# An antibody Fv against a CHC2-type zinc finger protein

The target is a zinc finger CHC2-type domain-containing protein from Thermodesulfobacteriota.

Target sequence, with residues cited unprefixed: MKKFPSNELFELRNAIPVEILIQNILRVPCKTSEGVFRFLCPVCNEFQTGINPNVNLVRCFRCERNFNAIDLVMENQGCGFKESVVFLKQLLGNMQ

Starting Fv, numbered sequentially along the heavy (H:) and light (L:) chains: VH: QVQLVESGGGVVQPGRSLRLSCAASGFTFSDYAMHWVRQAPGKGLEWVALIWFDGSRKYYADSVKGRFTISRDNSKNTVYLQVNTLRAEDTALYYCARDLSSVSPGTIFNIGYWGQGTLVTVSS VL: QSVLTQPPSVSAAPGQMVTISCSGSSSNFVLFVLSWYQHLPGTAPKLLIYDANKRPSGIPDRFSGSKSGTSVTLGITGLQTGDEADYYCGTLRVRNIRLVFGGGTKLTVL

In silico complex, binder last:
């Protein structure tokens, strides 16, 4: 199987802000709580989550785990790495 | 109840700058993303920029990237648009607008409330 | 040119029904944020429909939205003279995040 180029993977992780991916694309339950954006963790189903826009990552504080865009697709869709990469490639190609 | 009042428009020569302001009231300003949208005379709506509720994300239309800067001061309930290197095609009525996100979490980029606009005319 | 195409004008008589179409310029252009705005001359625009078919509070059910493929449609039944306005569709463009409006449709009620 052909490996994905590292610059392509970097683009796939960063081209879509994770809050947009969560809200508009994956349609994960979200809310504002105490002036902070929260989303439902795809692993533990708790709202103890946050976003770091500087590195385009999210964190579940209960799971003590960071998620990038690829991780979010994998967990939300119940799919593997290859399938998540294909999903994000199709999404970005379609928006061109 | 929601009120958005734009100011700072005027007549300017090409190459000059303006700072547009938008005073917000009637809602918890720091919970909402804010937009600028413009309409040139006889033309349709053109989205210009968005700033996230905490200022952590800023997005711009291609037509204004590098020339316009959106900012906000949550202590003053105000959003700004710095418009630099103005061109004739920037002539438009500039609307300040509030995103709908807090009303229906998970559906940002829907523009729920709009001001009446401030006119920018770029004329030599 | 706008990536969203709308007819430049539509017209119908009071009490009748009209539809306004909005379609992407590419068959694979994904429409993620599907919204409709009403713009009466001399006033601020108003959100009519979001998420393709949802109405904000205060928008009557004679305004409806639907999506089929790369196309969305605004339906207006029971037309009133106060419905004369420009109507804009909007979508989110995900690469280089931005909101895009269609070119607008002028509705005349005669």
């Amino acid at each position: 199987m052909k490996k994905f180029p590292s610059n392509e993977l970097f683009e796939l992780r960063n081209a879509i802000p994770v809050e947009i991916l969560i809200q508009n694309i994956l349609r994960v339950p979200c809310k504002t709580s105490e002036g902070v954006f929260r989303f439902l963790c795809p692993v533990c189903n708790e709202f103890q989550t946050g976003i770091n826009p500087n590195v385009n990552l999210v964190r579940c504080f209960r799971c003590e785990r960071n998620f990038n865009a690829i991780d979010l697709v994998m967990e939300n869709q119940g799919c593997g790495f290859k399938e998540s990469v294909v999903f994000l490639k199709q999404l970005l190609g379609n928006m061109q | 109840q929601v009120q958005l009042v734009e100011s700072g428009g005027g007549v300017v020569q090409p190459g000059r700058s303006l700072r547009l302001s938008c005073a917000a009231s009637g809602f918890t300003f720091s919970d909402y993303a804010m937009h600028w949208v413009r309409q040139a005379p006889g033309k349709g709506l053109e989205w210009v920029a968005l700033i996230w509720f905490d200022g952590s994300r800023k997005y711009y239309a291609d037509s204004v990237k590098g020339r316009f800067t959106i900012s906000r001061d949550n202590s003053k309930n105000t959003v700004y648009l710095q418009v630099n290197t103005l061109r004739a095609e920037d002539t438009a009525l500039y609307y300040c607008a509030r995103d709908l996100s807090s009303v229906s979490p998970g559906t940002i980029f829907n523009i729920g409330y709009w001001g009446q606009g401030t006119l920018v005319t770029v004329s030599s | 040119q706008s990536v969203l195409t709308q007819p430049p004008s539509v017209s119908a008589a009071p009490g009748q029904m009209v539809t306004i179409s909005c379609s992407g310029s590419s068959s694979n252009f994904v429409l993620f944020v599907l919204s409709w705005y009403q713009h009466l001359p001399g006033t601020a625009p108003k959100l009519l429909i979001y998420d393709a078919n949802k109405r904000p509070s205060g928008i009557p059910d004679r305004f409806s939205g639907s999506k089929s493929g790369t196309s969305v449609t605004l339906g207006i039944t029971g037309l009133q003279t106060g419905d004369e306005a420009d109507y804009y569709c909007g979508t989110l463009r995900v690469r280089n995040i931005r909101l895009v409006f269609g070119g607008g449709t002028k509705l005349t009620v005669l």

All structures and binding outcomes here are computed, not measured.

## CDR-L3 and the first loop of each chain

Round 1 makes L:Ile97Val in CDR-L3, and predicted binding improves. Isoleucine rests against target Pro17 and Ile20, whereas the shorter valine reaches only Pro17. Losing a contact does not explain a gain, though the smaller side chain may fit more easily. This variant becomes the template, the best design so far, on which the next mutation is made.

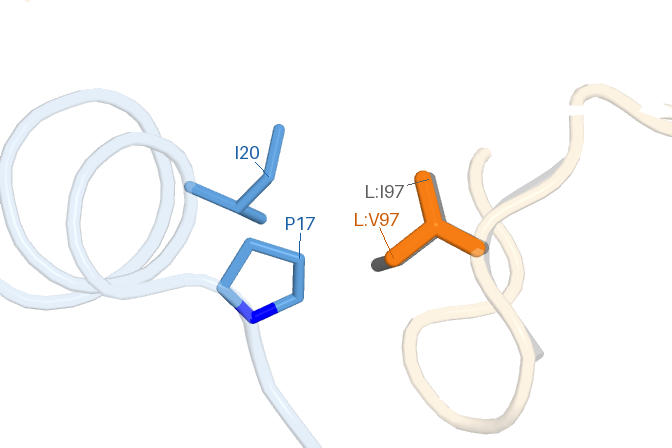
L:Ile97Val beside Pro17 and Ile20, with the old side chain gray, the new one orange and target residues blue. These views use one predicted model apiece and draw its polar contacts as dashes; the description keeps to bonds found in a majority of the models.

In round 2, the binder with L:Asn28Ser in CDR-L1 is expected to bind about as avidly as the template. Both small polar residues only graze Asn94, so little is at stake and the template stays.

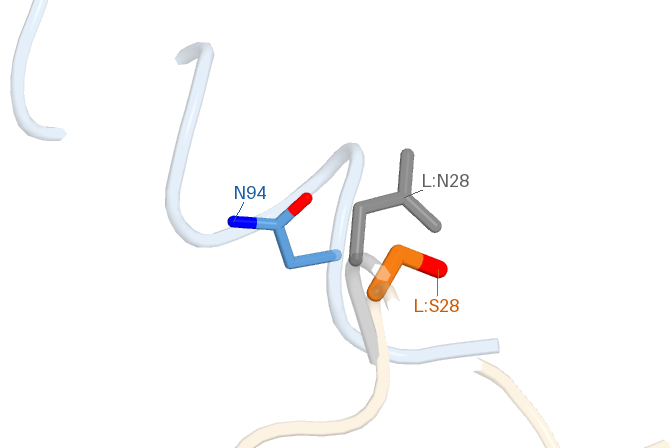
L:Asn28Ser near target Asn94.

Round 3 introduces H:Asp31Gln into CDR-H1, which roughly keeps the predicted affinity. Aspartate lies against Thr32 and Ser33 and hydrogen-bonds to the backbone of Glu34 and Gly35, while glutamine makes no lasting contact. Those bonds apparently add little, perhaps because water is an equally good partner. The template is unchanged.

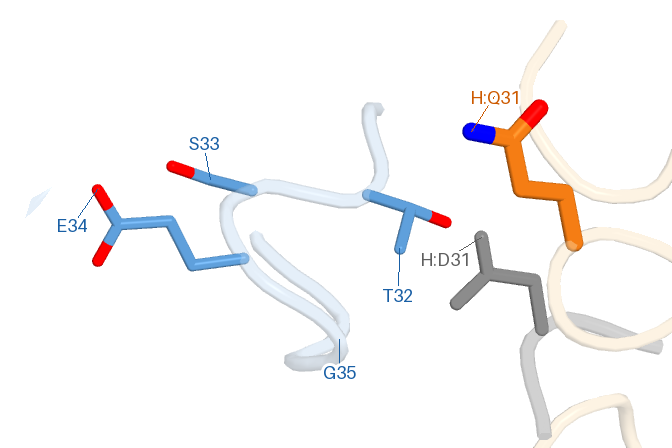
H:Asp31Gln with target residues Thr32 to Gly35.

I'd call round 4's L:Leu92Trp, in CDR-L3, a heavy loser for predicted binding. Leucine sits against Asn24, and with tryptophan the complex cannot be modelled reliably. The large indole may be hard to accommodate, but there are no contacts to check this against.

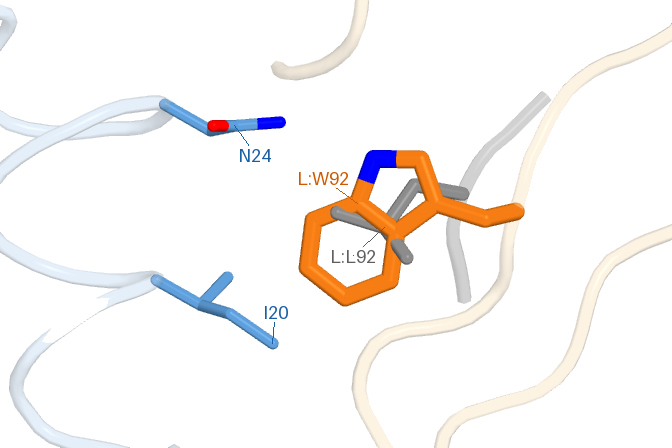
L:Leu92Trp near target Ile20 and Asn24.

## CDR-H2 and the surface around Glu19 and Asn24

Should round 5's H:Arg57Asn (CDR-H2) and H:Ile108Glu (CDR-H3) be made, recognition is predicted to deteriorate sharply. Arginine forms a salt bridge with Glu19, lies along Pro17 and Pro53, and hydrogen-bonds to Asn56 and the Pro53 backbone. H:Ile108 bonds to Asn24 through its backbone. The variant has no trustworthy binding geometry. Asparagine lacks arginine's reach and charge, and glutamate may be unwelcome near Glu19, so either could be responsible.

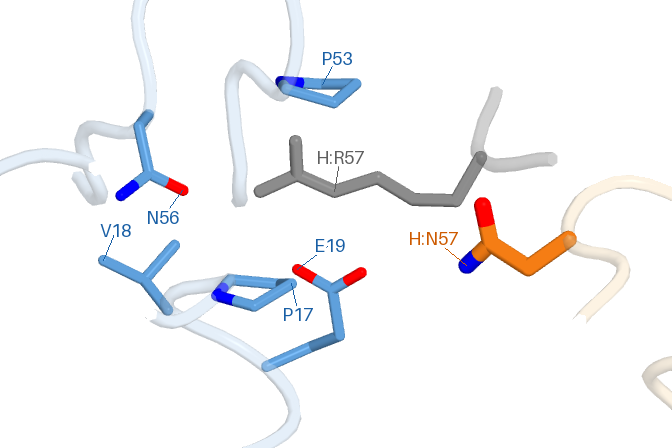
H:Arg57Asn with target Pro17, Glu19, Pro53 and Asn56.

Round 6 pairs H:Asp31Ser with L:Leu92His, and the variant's modelled binding is severely impaired. Serine only brushes Thr32 and Gly35. Histidine meets Ile20 and hydrogen-bonds to Asn24, but H:Tyr59 loses its bond to Glu19. Since round 3 gave up the H:Asp31 contacts harmlessly, histidine is the likelier cause, although it is not tested alone.

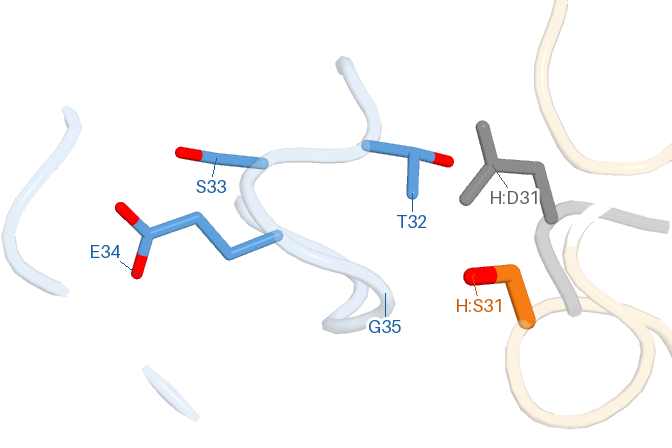
H:Asp31Ser with target residues Thr32 to Gly35.

In round 7, the binder with L:Leu92Asp and L:Val94Tyr, both in CDR-L3, is expected to bind far less avidly than the template. Leucine's contact is Asn24, and valine nestles among Ile16, Ile25 and Met95. The variant finds no convincing placement. Burying a charge and crowding a hydrophobic patch are both plausible costs.

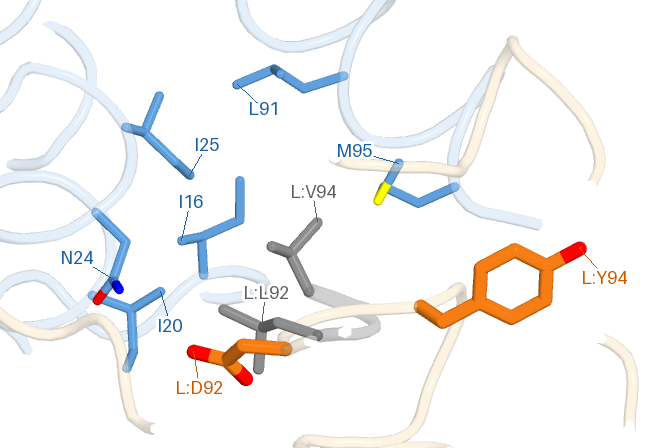
L:Val94Tyr and L:Leu92Asp laid onto the earlier design's pose, near target Ile16, Ile20, Asn24 and Ile25.

Round 8 introduces H:Trp52Gly in CDR-H2 with L:Val97Leu, lowering the predicted affinity. Tryptophan covers Glu19 and Phe37, and glycine leaves them without that partner. Leucine adds Ile20 to valine's Pro17 contact, and CDR-H3 gains contacts with Thr32 and Ile20. However, H:Tyr59 lets go of Glu19, and L:Leu92 of Asn24.

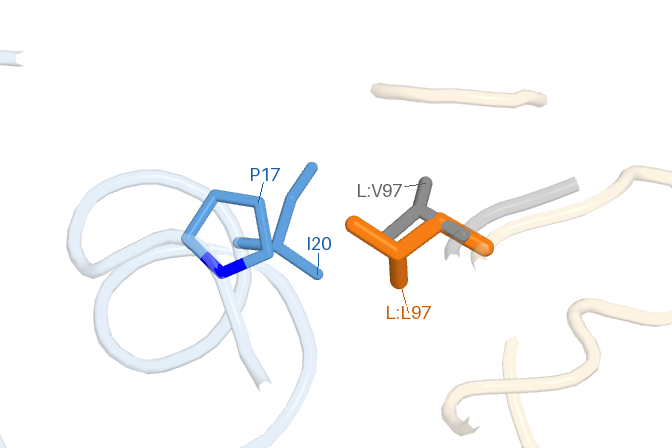
L:Val97Leu beside target Pro17 and Ile20.

I'd call H:Trp52Ser, made alone in round 9, a loser for computed binding. Serine also fails to reach the target, the same H:Tyr59 and L:Leu92 contacts vanish, and L:Val33 leaves Asn24. The indole probably both covers target surface and steadies its neighbours, and its removal could suffice to explain round 8. The round 1 design remains the template.

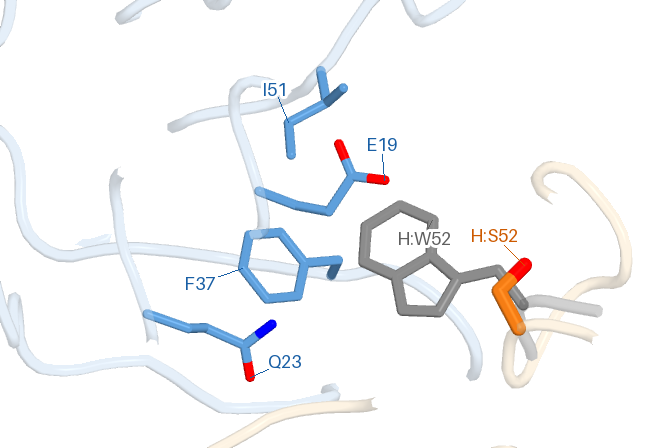
H:Trp52Ser with target Glu19, Gln23, Phe37 and Ile51.

## CDR-H3 and the light-chain loops

Should round 10's H:Val103Gly (CDR-H3) and L:Val33Asn (CDR-L1) be made, recognition is predicted to improve greatly. Asparagine keeps valine's contact with Asn24 and adds a hydrogen bond, as one amide can with another. Glycine, like the valine before it, only skims the target around Cys30, but may let the loop relax. H:Thr107 now meets Asn24 and L:Val30 meets Ile25, while L:Phe32 leaves Ile25 and Leu91. The credit cannot be divided, and both mutations enter the template.

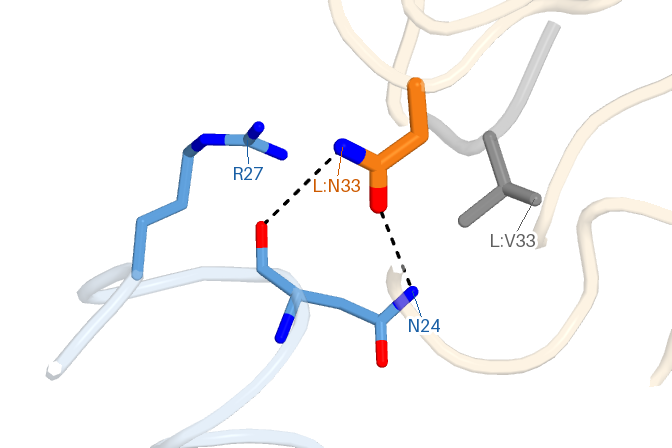
L:Val33Asn with target Asn24 and Arg27.

Round 11 combines H:Ile108Phe with L:Asn28Ser, and modelled binding is improved. Phenylalanine retains the backbone bond to Asn24 and lays its ring against Ile20 and Gln23. Serine turns a glancing approach into a hydrogen bond with the Leu91 backbone. H:Ser101 and H:Pro105 gain contacts, while H:Ser104 loses its backbone bond to Cys30 and packing around Asn24 loosens. Serine was neutral in round 2, which points toward phenylalanine, but that was a different template. Both are carried forward.

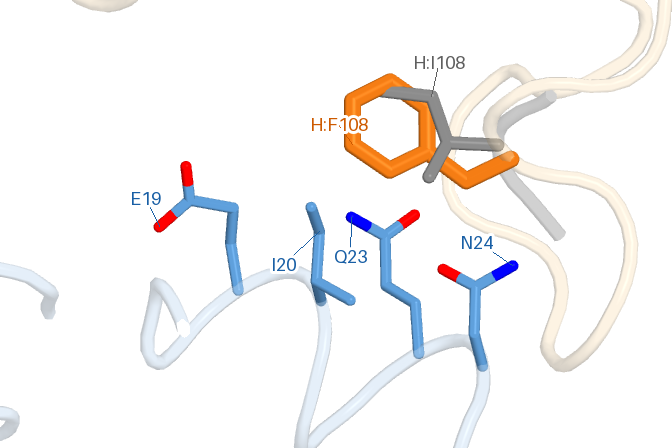
H:Ile108Phe with target Glu19, Ile20, Gln23 and Asn24.

In round 12, the binder with L:Ser28Trp and L:Arg95Asn (CDR-L3) is expected to bind about as avidly as the template. Tryptophan gives up the Leu91 bond and just grazes Asn94. Arginine's hydrogen bonds to Asn94 and the backbone of target Leu92 give way to asparagine touching Met95, which L:Val94 also picks up. This edge seems able to trade contacts. Neither mutation is kept.

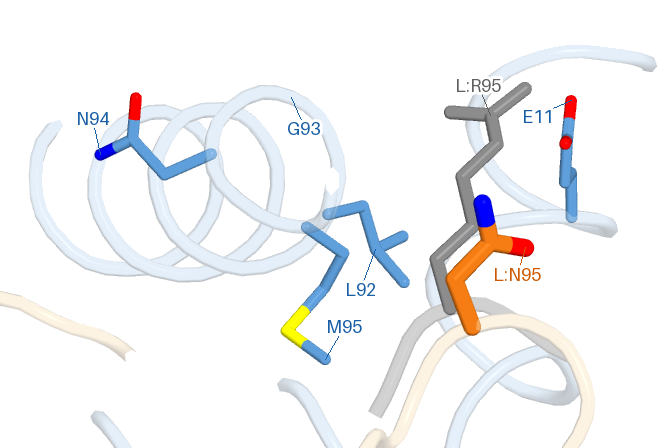
L:Arg95Asn near target Glu11, Leu92, Asn94 and Met95.

## H:Tyr59 and the CDR3 loops

Round 13 introduces H:Tyr59Trp into CDR-H2, which lowers the predicted affinity. Tyrosine stacks against Pro17 and hydrogen-bonds to Glu19, whereas tryptophan keeps only Pro17. H:Arg57 also loses its bond to the Pro53 backbone, suggesting that the larger ring disturbs its neighbour.

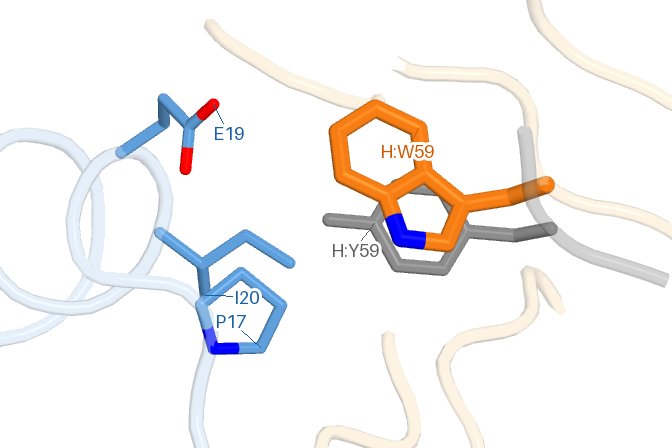
H:Tyr59Trp with target Pro17, Glu19 and Ile20.

I'd call round 14's pairing of L:Ser28Met and L:Leu92Trp a loser for predicted binding. Methionine drops serine's bond to Leu91 and finds no replacement. Tryptophan adds Ile25 to leucine's Ile20 and Asn24 contacts, but H:Tyr59 leaves Pro17 and Glu19, and H:Trp52 leaves Phe37. Taken with round 4, this suggests that the indole gains local contact by pushing the heavy chain out of place.

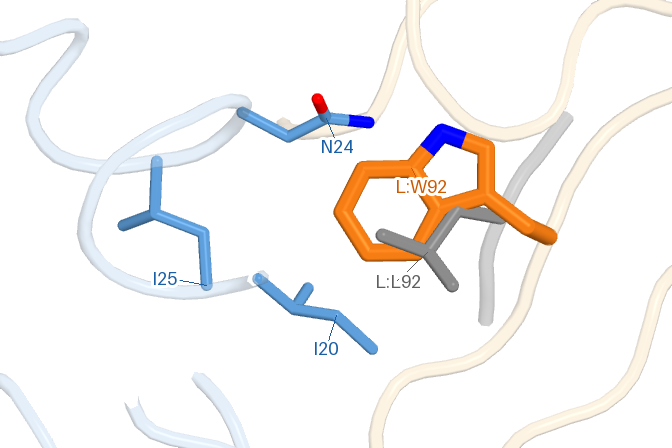
L:Leu92Trp with target Ile20, Asn24 and Ile25.

Should round 15's H:Tyr59Phe and H:Ser104Asp (CDR-H3) be made, recognition is predicted to continue essentially unaltered. Phenylalanine stays on Pro17 without bonding to Glu19. Aspartate loses serine's faint contact with Gln23 and Cys30, and the H:Ser102 backbone bond to Thr32 goes too. Unless the mutations offset each other, the tyrosine hydroxyl is dispensable, so tryptophan's cost in round 13 more likely reflects its shape. The template stays.

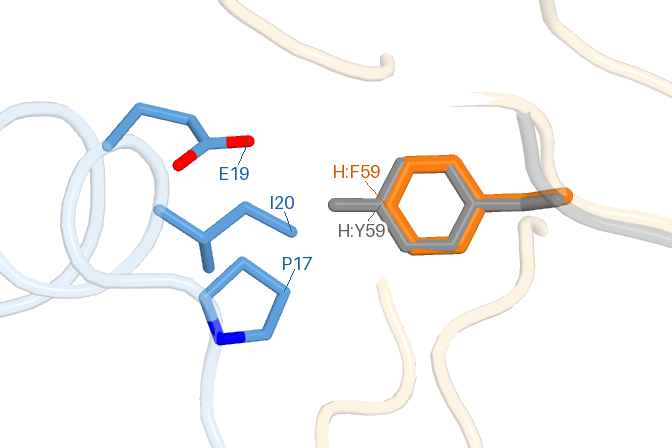
H:Tyr59Phe with target Pro17, Glu19 and Ile20.

Round 16 makes H:Tyr59Lys, and modelled binding is severely impaired. Lysine might seem a natural partner for Glu19, but it forms no salt bridge and scarcely reaches Pro17. Distant CDR-L1 bonds to Gln90 and Leu91 also disappear. A flexible, charged chain seems a poor substitute for a flat ring against proline.

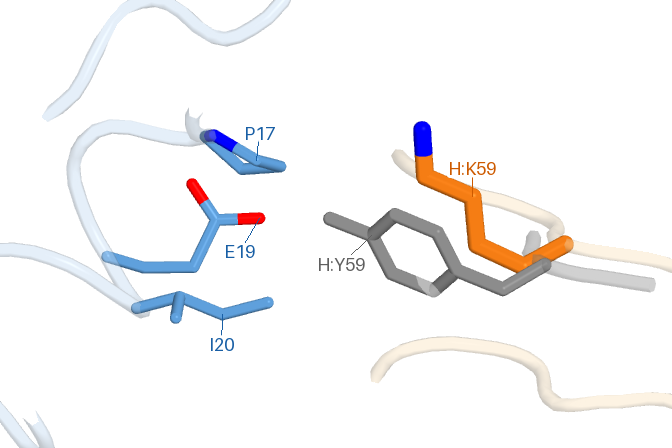
H:Tyr59Lys with target Pro17, Glu19 and Ile20.

In round 17, the binder with H:Gly103Asp is expected to bind about as avidly as the template. Glycine hovers near Gln23, Cys30 to Thr32 and Phe37, while aspartate makes no consistent contact. H:Ser101, H:Ser102 and H:Pro105 lose contacts at no clear cost, so this stretch of CDR-H3 appears forgiving. Glycine stays, although it does not look essential.

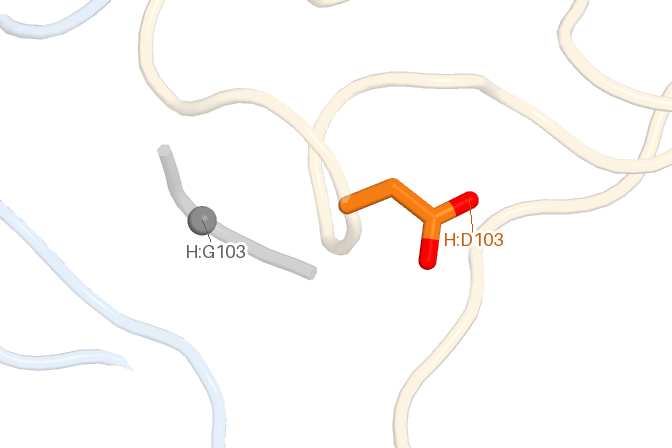
H:Gly103Asp, with the old binder laid onto the new pose and no target residue close enough to draw.

Round 18 introduces H:Phe109Leu in CDR-H3 with L:Arg95Ile, greatly lowering the predicted affinity. Leucine still touches Ile20, as phenylalanine did. Isoleucine lies against target Leu92 and Met95 but cannot make arginine's side-chain hydrogen bonds, and H:Gly106 loses its backbone bond to Gln23. Round 12 tolerated losing the arginine, so the cause may be the missing aromatic ring or a hydrophobic residue at L:95. This pair cannot separate the two.

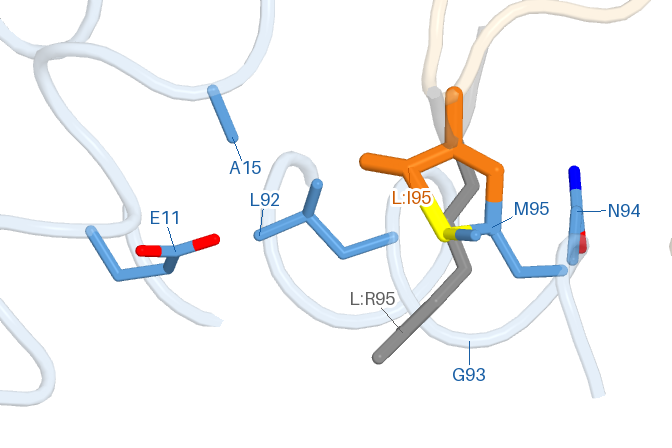
L:Arg95Ile near target Glu11, Leu92, Asn94 and Met95.

## What the target wants from a binder

The best design overall comes from round 11 and carries H:Val103Gly, H:Ile108Phe, L:Asn28Ser, L:Val33Asn and L:Ile97Val. It is predicted to bind far better than the starting Fv, with a confidently modelled interface.

Final sequence: VH: QVQLVESGGGVVQPGRSLRLSCAASGFTFSDYAMHWVRQAPGKGLEWVALIWFDGSRKYYADSVKGRFTISRDNSKNTVYLQVNTLRAEDTALYYCARDLSSGSPGTFFNIGYWGQGTLVTVSS VL: QSVLTQPPSVSAAPGQMVTISCSGSSSSFVLFNLSWYQHLPGTAPKLLIYDANKRPSGIPDRFSGSKSGTSVTLGITGLQTGDEADYYCGTLRVRNVRLVFGGGTKLTVL

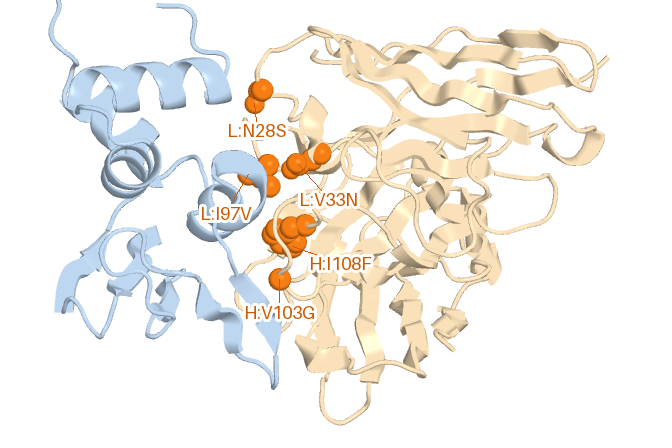
The final complex, with the target pale blue, the binder pale orange and side chains that differ from the start as orange spheres.

The predictions favor a binder centred on the target's stretch from Pro17 to Asn24. In CDR-H2, they favor tryptophan at H:52 over Glu19 and Phe37, and a tyrosine-sized ring at H:59 against Pro17. Around Ile20, they favor modest aliphatic residues, leucine at L:92 and valine at L:97, which reaches Ile20 in the final model.

Other preferences rest on paired mutations and are less certain. These are arginine at H:57 for Glu19, phenylalanines at H:108 and H:109 against Ile20, valine at L:94 against Ile16, and asparagine at L:33 to hydrogen-bond with Asn24. H:31, H:103, H:104 and L:28 appear more permissive.

The predictions argue against small residues at H:52, lysine or tryptophan at H:59, and tryptophan at L:92, where polar replacements are also suspect. Throughout, they reward a good fit across the central patch more consistently than extra contacts at any one position.